# Redesigning an antibody Fv against a Sel1 repeat protein

The target, a Sel1 repeat family protein from Pseudomonadota: MRYIFAVTIISLLCFSGHARAADMMEQSSIYQANEHYNMGLQYYLGQGVERNYNEAVRHWHISAEEGHMDSQFMLGDMYYHGRGVEKDRRKSYAWFDTAAKQGFAQAGPARDKVVGQMDSLSLGQARLLAKEYFQKYAKP

The starting Fv, numbered sequentially along each chain: VH: QVKLVQSGAEVKKPGASVKVSCKASGYTFTDYDMAWVRQAPGQGLEWIGEIDVEDGETNYAQKFQGRATMTADTSTSTVYMELSSLRSEDTAVYYCARGVFHGFFFDVWGQGTTVTVSS VL: DIQMTQSPSSLSASVGDRVTITCQASQDLSQRLNWYQQKPGKAPKLLIYYSSLLQSGVPSRFSGSGSGTDYTFTISSLQPEDIATYYCQQAFGTTRTFGGGTKVEIK

Structure prediction before any mutation:
């Protein structure tokens, strides 16, 4: 946790009149998800660090599992191409579908492209996985 | 050395078509998108569209839908943009630009190709 | 379509001055906003992506900030080589839109 950003959390405390641990943890979680998204981009591009797709995926998993839709889209792309992870069309579909349902404009078309590369059995498995991902990782 | 090298200047009459090429080198061609952006004299940048060079899927700005056609040749690492039914307002410098993550940003640009449309 | 209003359209400043350029979108971009530099007769060059991240090799005097609809690009200490036109570009939707540009000159 970065102490410099504790000031941002203080404005939310004034709103409630009560300090709620859940509200403070939620704001800290949102901030940390954004930091992990940015670190993922830097590792993917090799900017400020040596390029490392495995580190990019690791950071994006942390942020995507907190509901960060841009990270969910990036994971969909990484599983589609097998960058930093073993290629997995079902996981690619599930991450793209989760991002699309959270309103990421390019995720729907990307998901539909993955559909064209799966047989009906694999697509059925992917749709079930996408329901699980949405329930677990979406933060509407 | 990531490089995008474009074909040379073109002079065309109204109603003609122009086809500009963009040859990529120094990276895995199919890992990135390619966009085309133009700039009329004294004007700002205008996005024309993009192509996913791996599968040939394209996305065009509404203004260019039906007039612009983008294609890719993975064997030569070359992208082409053809603009048909040229008008004088199509006079511009045409840039190719490498798109990262479905064209979220353009990290490498070609040198530009001047297209002049005059009668 | 997402409209981008960039201001000012031009400015003149002295070497060492702080320069600020703004870009306003017609809708929330969720930080999907980039900044490019274009020197006369040259292709554009990416400086900043995702609102605030510096492209590799870009001097630290360049910075970006903002969220929602309002974004700011700053040169902390203007240098002679910074004479250029600067463009913002949105990447929120399925299309891309550039701002109108800001021409920066040394007075």
């Amino acid at each position: 946790m970065r102490y410099i950003f504790a000031v941002t959390i203080i404005s939310l405390l004034c709103f409630s009149g009560h300090a709620r641990a859940a509200d403070m943890m939620e704001q800290s979680s949102i901030y940390q998800a954004n930091e992990h998204y940015n670190m993922g981009l830097q590792y993917y591009l090799g900017q400020g660090v040596e390029r490392n797709y495995n580190e990019a995926v690791r950071h994006w998993h942390i942020s995507a599992e907190e509901g960060h839709m841009d990270s969910q889209f990036m994971l969909g792309d990484m599983y589609y191409h097998g960058r930093g992870v073993e290629k997995d069309r079902r996981k690619s579909y599930a991450w793209f579908d989760t991002a699309a349902k959270q309103g990421f404009a390019q995720a729907g078309p990307a998901r539909d492209k993955v559909v064209g590369q799966m047989d009906s059995l694999s697509l059925g498995q992917a749709r079930l996985l996408a329901k699980e991902y949405f329930q677990k990782y979406a933060k509407p | 050395q990531v490089k995008l090298v474009q074909s040379g200047a073109e002079v065309k009459k109204p109603g003609a078509s122009v086809k500009v090429s963009c040859k990529a080198s120094g990276y895995t061609f199919t890992d990135y998108d390619m966009a085309w952006v133009r700039q009329a004299p004294g004007q700002g940048l205008e996005w024309i569209g993009e192509i996913d060079v791996e599968d040939g899927e394209t996305n065009y700005a509404q203004k260019f839908q039906g007039r612009a056609t983008m294609t890719a040749d993975t064997s030569t690492s070359t992208v082409y943009m053809e603009l048909s039914s040229l008008r004088s307002e199509d006079t511009a410098v045409y840039y190719c630009a490498r798109g990262v993550f479905h064209g979220f940003f353009f990290d490498v640009w070609g040198q530009g190709t001047t297209v002049t449309v005059s009668s | 379509d997402i409209q981008m209003t960039q201001s000012p359209s031009s400015l003149s400043a002295s070497v060492g001055d702080r320069v600020t350029i703004t870009c306003q979108a017609s809708q929330d971009l969720s930080q999907r906003l980039n900044w490019y530099q274009q020197k006369p007769g040259k292709a554009p060059k990416l400086l900043i992506y995702y609102s605030s991240l510096l492209q590799s090799g870009v001097p630290s005097r360049f910075s970006g900030s903002g969220s929602g609809t309002d974004y700011t690009f700053t040169i902390s200490s203007l240098q002679p080589e910074d004479i250029a036109t600067y463009y913002c570009q949105q990447a929120f939707g399925t299309t891309r839109t550039f701002g109108g540009g800001t021409k920066v000159e040394i007075k």

All structures and binding effects described here were inferred by computation, not observed in experiments.

## Round 1: light Y49→K

Light Y49, a framework residue, lay against target L41, L45 and Q47. The predicted effect of lysine was strongly negative, and the starting design remained the reference, the best so far. The variant could not be placed reliably on the target. A flexible, charged side chain was probably a poor cover for the leucines.

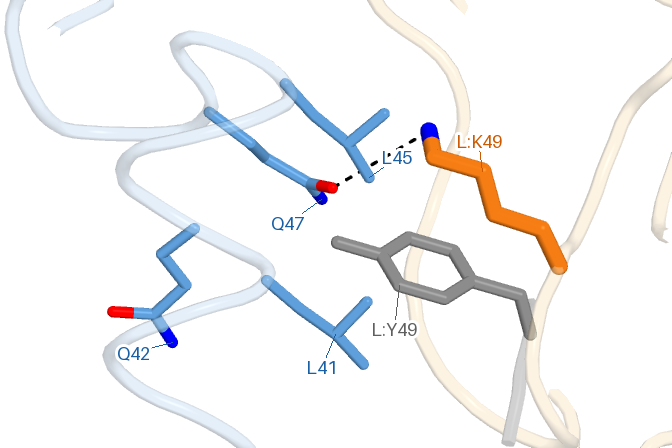
Light Y49→K near target L41, Q42, L45 and Q47, with the old side chain gray, the new one orange and the target's residues blue. Each close-up shows one of several predicted models, with close polar atoms joined by dashes; the text goes by what most predictions agree on, which may be fewer bonds.

## Round 2: light G93→F

Light G93, in CDR-L3, only grazed target A105 and Q106. Phenylalanine was predicted to be harmful and was dropped. The binding geometry became uncertain; the ring may have lacked room, or the loop may have needed glycine's flexibility.

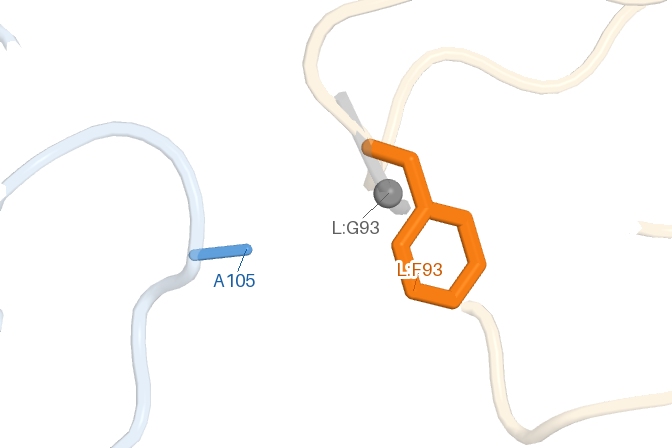
Light G93→F beside target A105.

## Round 3: light R32→F

In CDR-L1, light R32 formed a salt bridge with target D70 and rested against target F104. With phenylalanine, predicted affinity was lower, so arginine stayed. No dependable complex emerged. A ring could offer nonpolar contact but could not pair with the aspartate, which plausibly explained the loss.

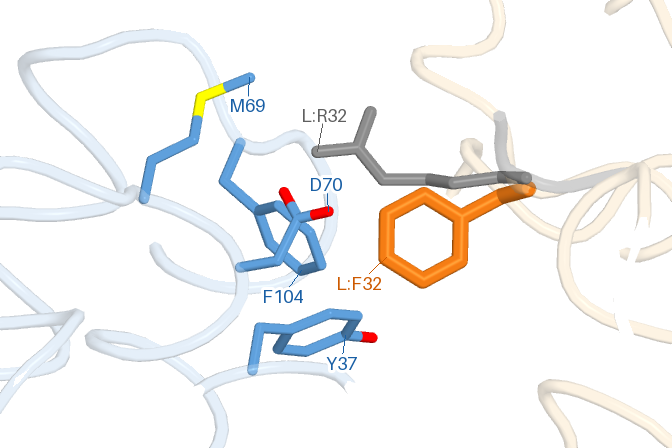
Light R32→F with target Y37, M69, D70 and F104.

## Round 4: heavy F101→W and light F92→Y

Heavy F101, in CDR-H3, nestled among target L41, Y44, W60, M74 and D77, while light F92, in CDR-L3, skimmed target A105. Together the substitutions were computed to be highly unfavorable, and neither was kept. The model settled on no reliable arrangement. Tryptophan may have overfilled the pocket, although its effect could not be separated from the tyrosine's.

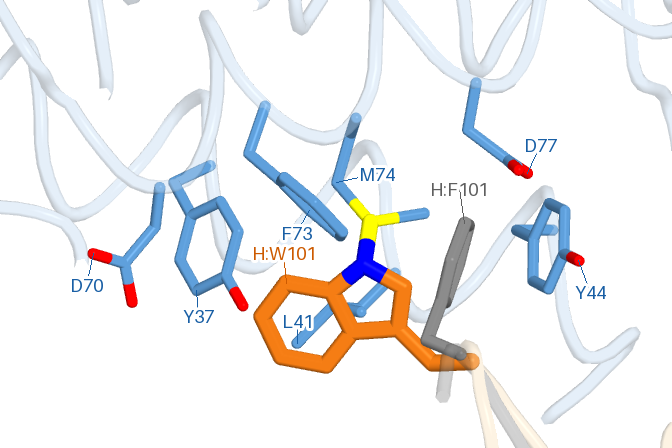
Heavy F101→W among target residues including L41, Y44, M74 and D77.

## Round 5: light Y50→G

The ring of light Y50, in CDR-L2, contacted target Y37 and L41. The glycine variant was far inferior by the score and was discarded. Its position on the target was unresolved, consistent with the loss of a supporting aromatic surface.

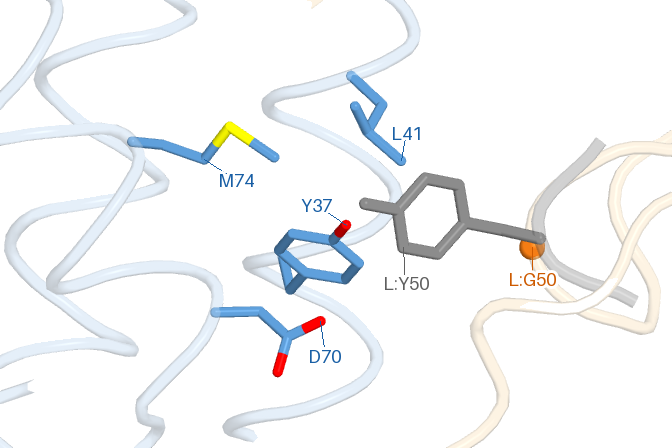
Light Y50→G near target Y37, L41, D70 and M74.

## Round 6: light L54→K

Light L54, also in CDR-L2, made only marginal contact with target Q47. Lysine was predicted to be harmless but offered no gain, and the reference stood. The contact stayed just as faint, suggesting that this side chain lay largely outside the interface.

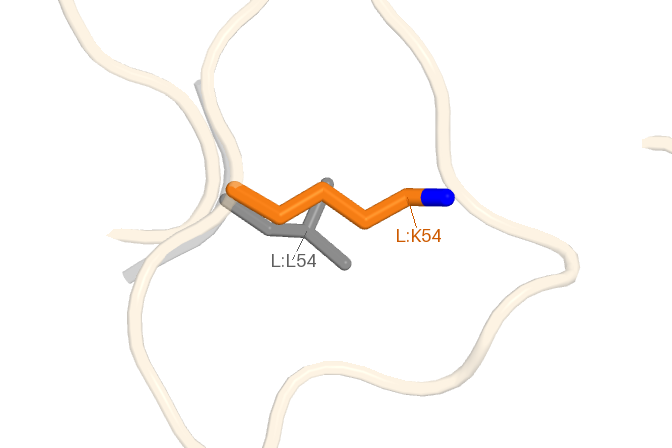
Light L54→K, with no target residue close enough to be drawn.

## Round 7: light L53→F

The neighboring light L53 sat against target N38 and L41. Predicted affinity was higher with phenylalanine, and this variant became the reference.

The ring lay along target N34, Y37 and N38, where a broad, flat side chain probably fitted the helix surface better. Other contacts shifted too. Heavy D31 and E57 gained salt bridges to target R51 and K113, respectively, and heavy Y32 reached target L45. Meanwhile, light Y49 lost target L45 and light Y50 lost target L41, so the benefit may not have been purely local.

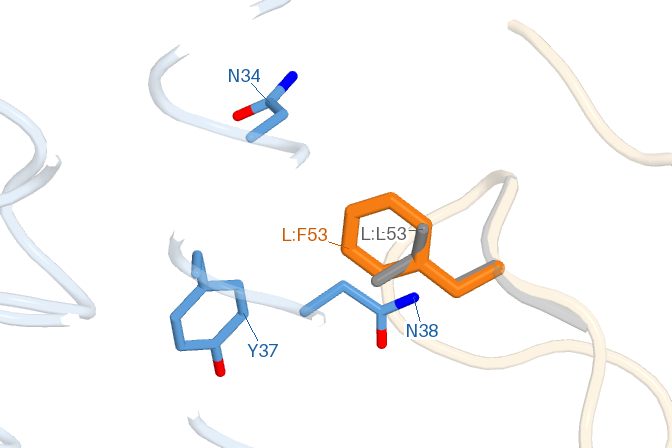
Light L53→F with target N34, Y37 and N38, the old binder laid onto the new pose.

## Round 8: heavy D55→E and heavy F101→L

Heavy D55, in CDR-H2, paired with target K113, and heavy F101 contacted target Y44, M74 and D77. The predicted effect of the two substitutions was negative, leaving the reference unchanged. Glutamate preserved the salt bridge, while leucine touched target L41, Y44 and M74 but no longer D77. Poorer filling of the pocket was a plausible cause, though neither change was tried alone.

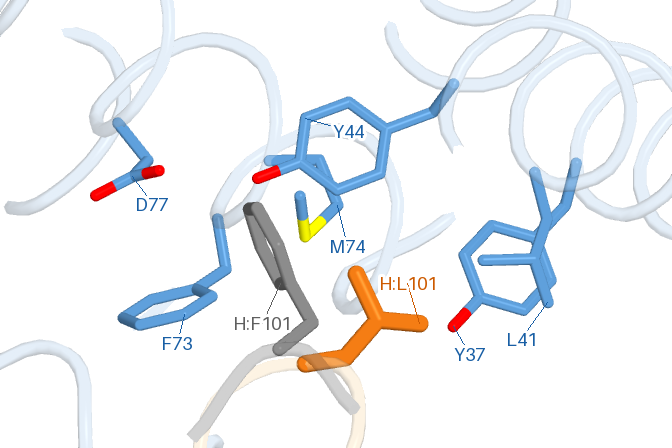
Heavy F101→L among target residues including L41, Y44, M74 and D77.

## Round 9: light F53→I

Light F53 spanned target N34, Y37 and N38. Isoleucine was computed to be very unfavorable, and phenylalanine was retained. The complex could not be modelled with confidence. Since leucine had also been inferior to the ring, shape seemed to matter beyond hydrophobicity, and isoleucine's branch near the backbone may have fitted especially badly.

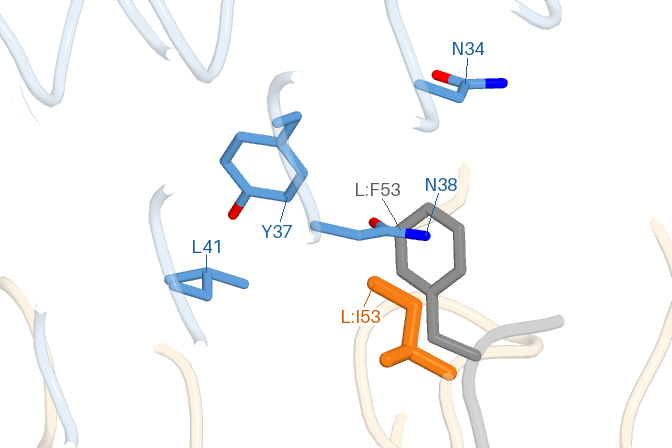
Light F53→I near target N34, Y37, N38 and L41.

## Round 10: heavy F104→L

Heavy F104, in CDR-H3, pressed against target F73, M74 and F104. The leucine variant was superior by the score and took over as the reference. Its smaller side chain only brushed target Y37, M74 and F104, so the contacts did not explain the gain. Relief of crowding was one possibility.

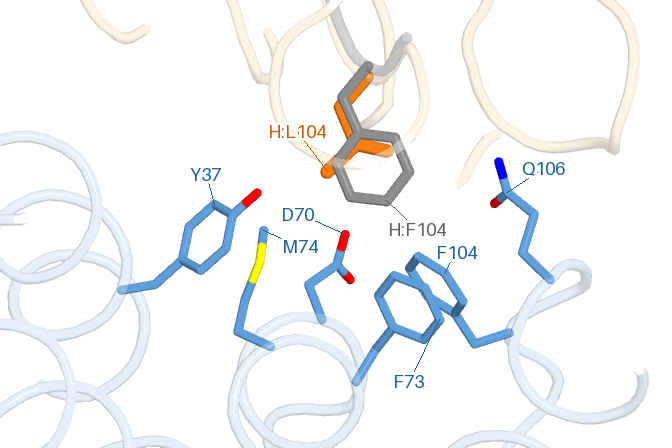
Heavy F104→L among target residues including Y37, F73, M74 and F104.

## Round 11: light Y50→G

In the current reference, light Y50 leaned on target Y37 and hydrogen-bonded to target H68. Glycine was predicted to be very harmful, as in round 5, and was not adopted. It made no lasting contact with the target, and light Y49 lost its packing against target N38. The tyrosine apparently both gripped the target and helped position its neighbor.

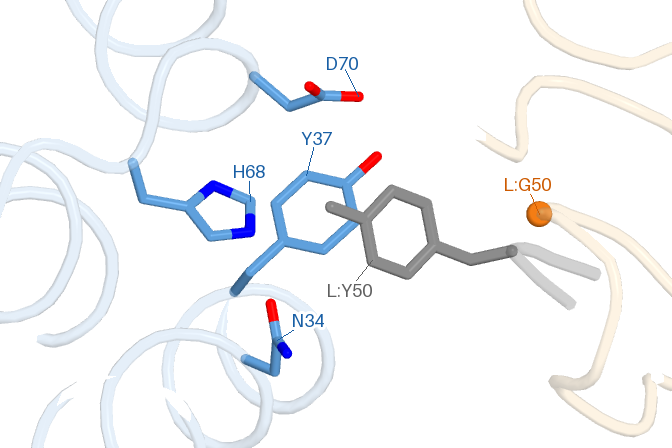
Light Y50→G near target N34, Y37, H68 and D70.

## Round 12: heavy D55→M and light F53→S

Heavy D55 held its salt bridge to target K113, while light F53 lay against target N34 and N38. Predicted affinity was much lower for the double variant, which was set aside.

Methionine touched target Y80 and H81 instead of K113, and serine scarcely reached target N38. Heavy E57 also lost its salt bridge to target K113, heavy F101 left target F73, and light Y49 lost a hydrogen bond to target N38. New contacts from heavy D31 to target Y53 and R83, and from heavy D52 to target H81, evidently did not compensate. Losing the charge, the ring or both could have been responsible.

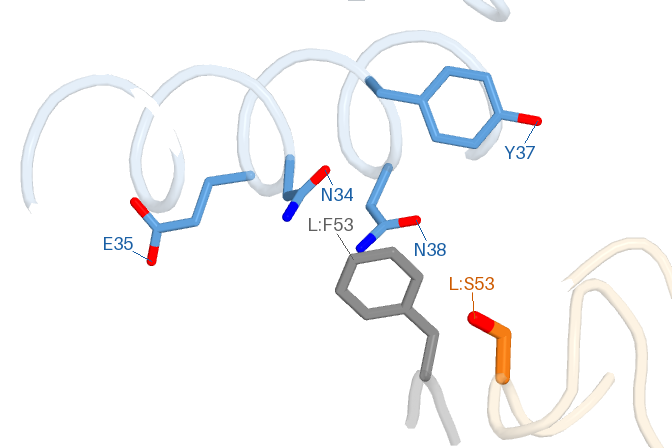
Light F53→S near target N34, E35, Y37 and N38.

## Round 13: heavy D31→T and heavy E57→N

Heavy D31, in CDR-H1, hydrogen-bonded to target Y53 and, through a backbone bond, to target Y44; it also lay against target R83 in a salt bridge. Heavy E57, in CDR-H2, paired with target K113. The predicted effect was about neutral, and the reference was kept.

Threonine preserved the Y44 bond and the R83 packing but lost the Y53 bond and the salt bridge. Asparagine found no steady partner. Nearby acidic residues may have made these charges redundant, or the substitutions may have offset each other.

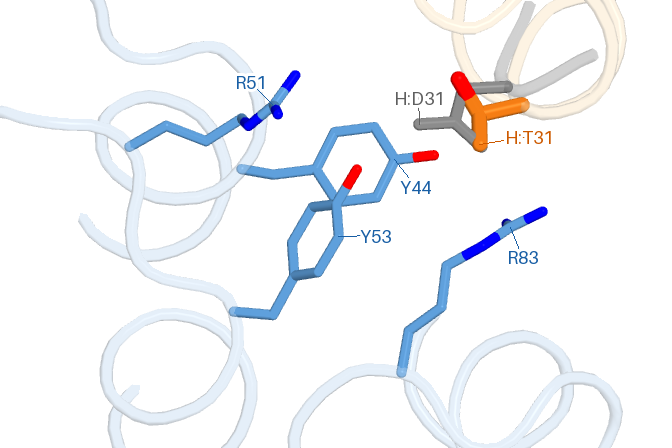
Heavy D31→T with target Y44, R51, Y53 and R83.

## Round 14: heavy H102→Y and light Q55→Y

Heavy H102, in CDR-H3, rested on target F73, hydrogen-bonded to target D77 and made a backbone hydrogen bond with target Q106. Light Q55, in CDR-L2, by now only grazed target Q47. The pair was computed to be strongly favorable and became the reference.

Heavy Y102 kept the F73 contact and a hydrogen bond to D77, although the Q106 bond disappeared. Light Y55 settled against target Q47, and light F53 regained contact with target Y37. The larger rings probably covered more surface, but the gain could not be assigned to either alone.

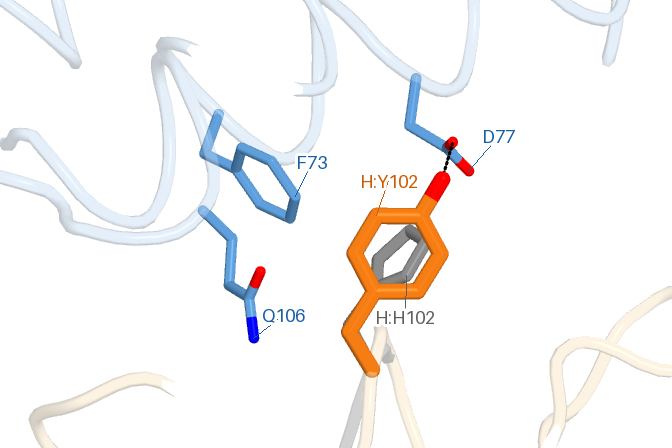
Heavy H102→Y with target F73, D77 and Q106.

## The final design

The best design combined light L53→F and Q55→Y with heavy H102→Y and F104→L. It was far superior to the start by the score, and its interface was predicted with confidence.

Its sequence: VH: QVKLVQSGAEVKKPGASVKVSCKASGYTFTDYDMAWVRQAPGQGLEWIGEIDVEDGETNYAQKFQGRATMTADTSTSTVYMELSSLRSEDTAVYYCARGVFYGLFFDVWGQGTTVTVSS VL: DIQMTQSPSSLSASVGDRVTITCQASQDLSQRLNWYQQKPGKAPKLLIYYSSFLYSGVPSRFSGSGSGTDYTFTISSLQPEDIATYYCQQAFGTTRTFGGGTKVEIK

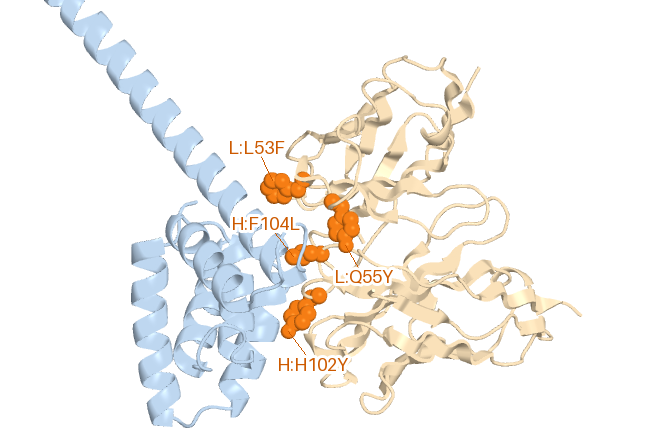
The whole final complex, with the target pale blue, the binder pale orange and the side chains that differ from the start as orange spheres.

## What the target wanted from a binder

The predictions favored aromatic side chains along the target helix spanning N34 to L45: tyrosine at light 49 against target N38 and L41, tyrosine at light 50 against target Y37 and H68, and phenylalanine at light 53 over target N34, Y37 and N38. In CDR-H3, they favored keeping heavy F101 among target Y44, W60, M74 and D77, with the smaller leucine at heavy 104. Tyrosines at heavy 102, by target F73 and D77, and light 55, by target Q47, were favored as a pair.

Among charged contacts, the predictions supported arginine at light 32 opposite target D70. Heavy D55 opposite target K113 was the cautious choice, though never varied alone, whereas the charges of heavy D31 and E57 appeared jointly dispensable.

The changes to avoid, by these predictions, were removing the rings at light 49, 50 or 53, trading light R32 for phenylalanine and adding a bulky ring at light 93. Resizing heavy F101 also looked risky, on the weaker evidence of paired substitutions.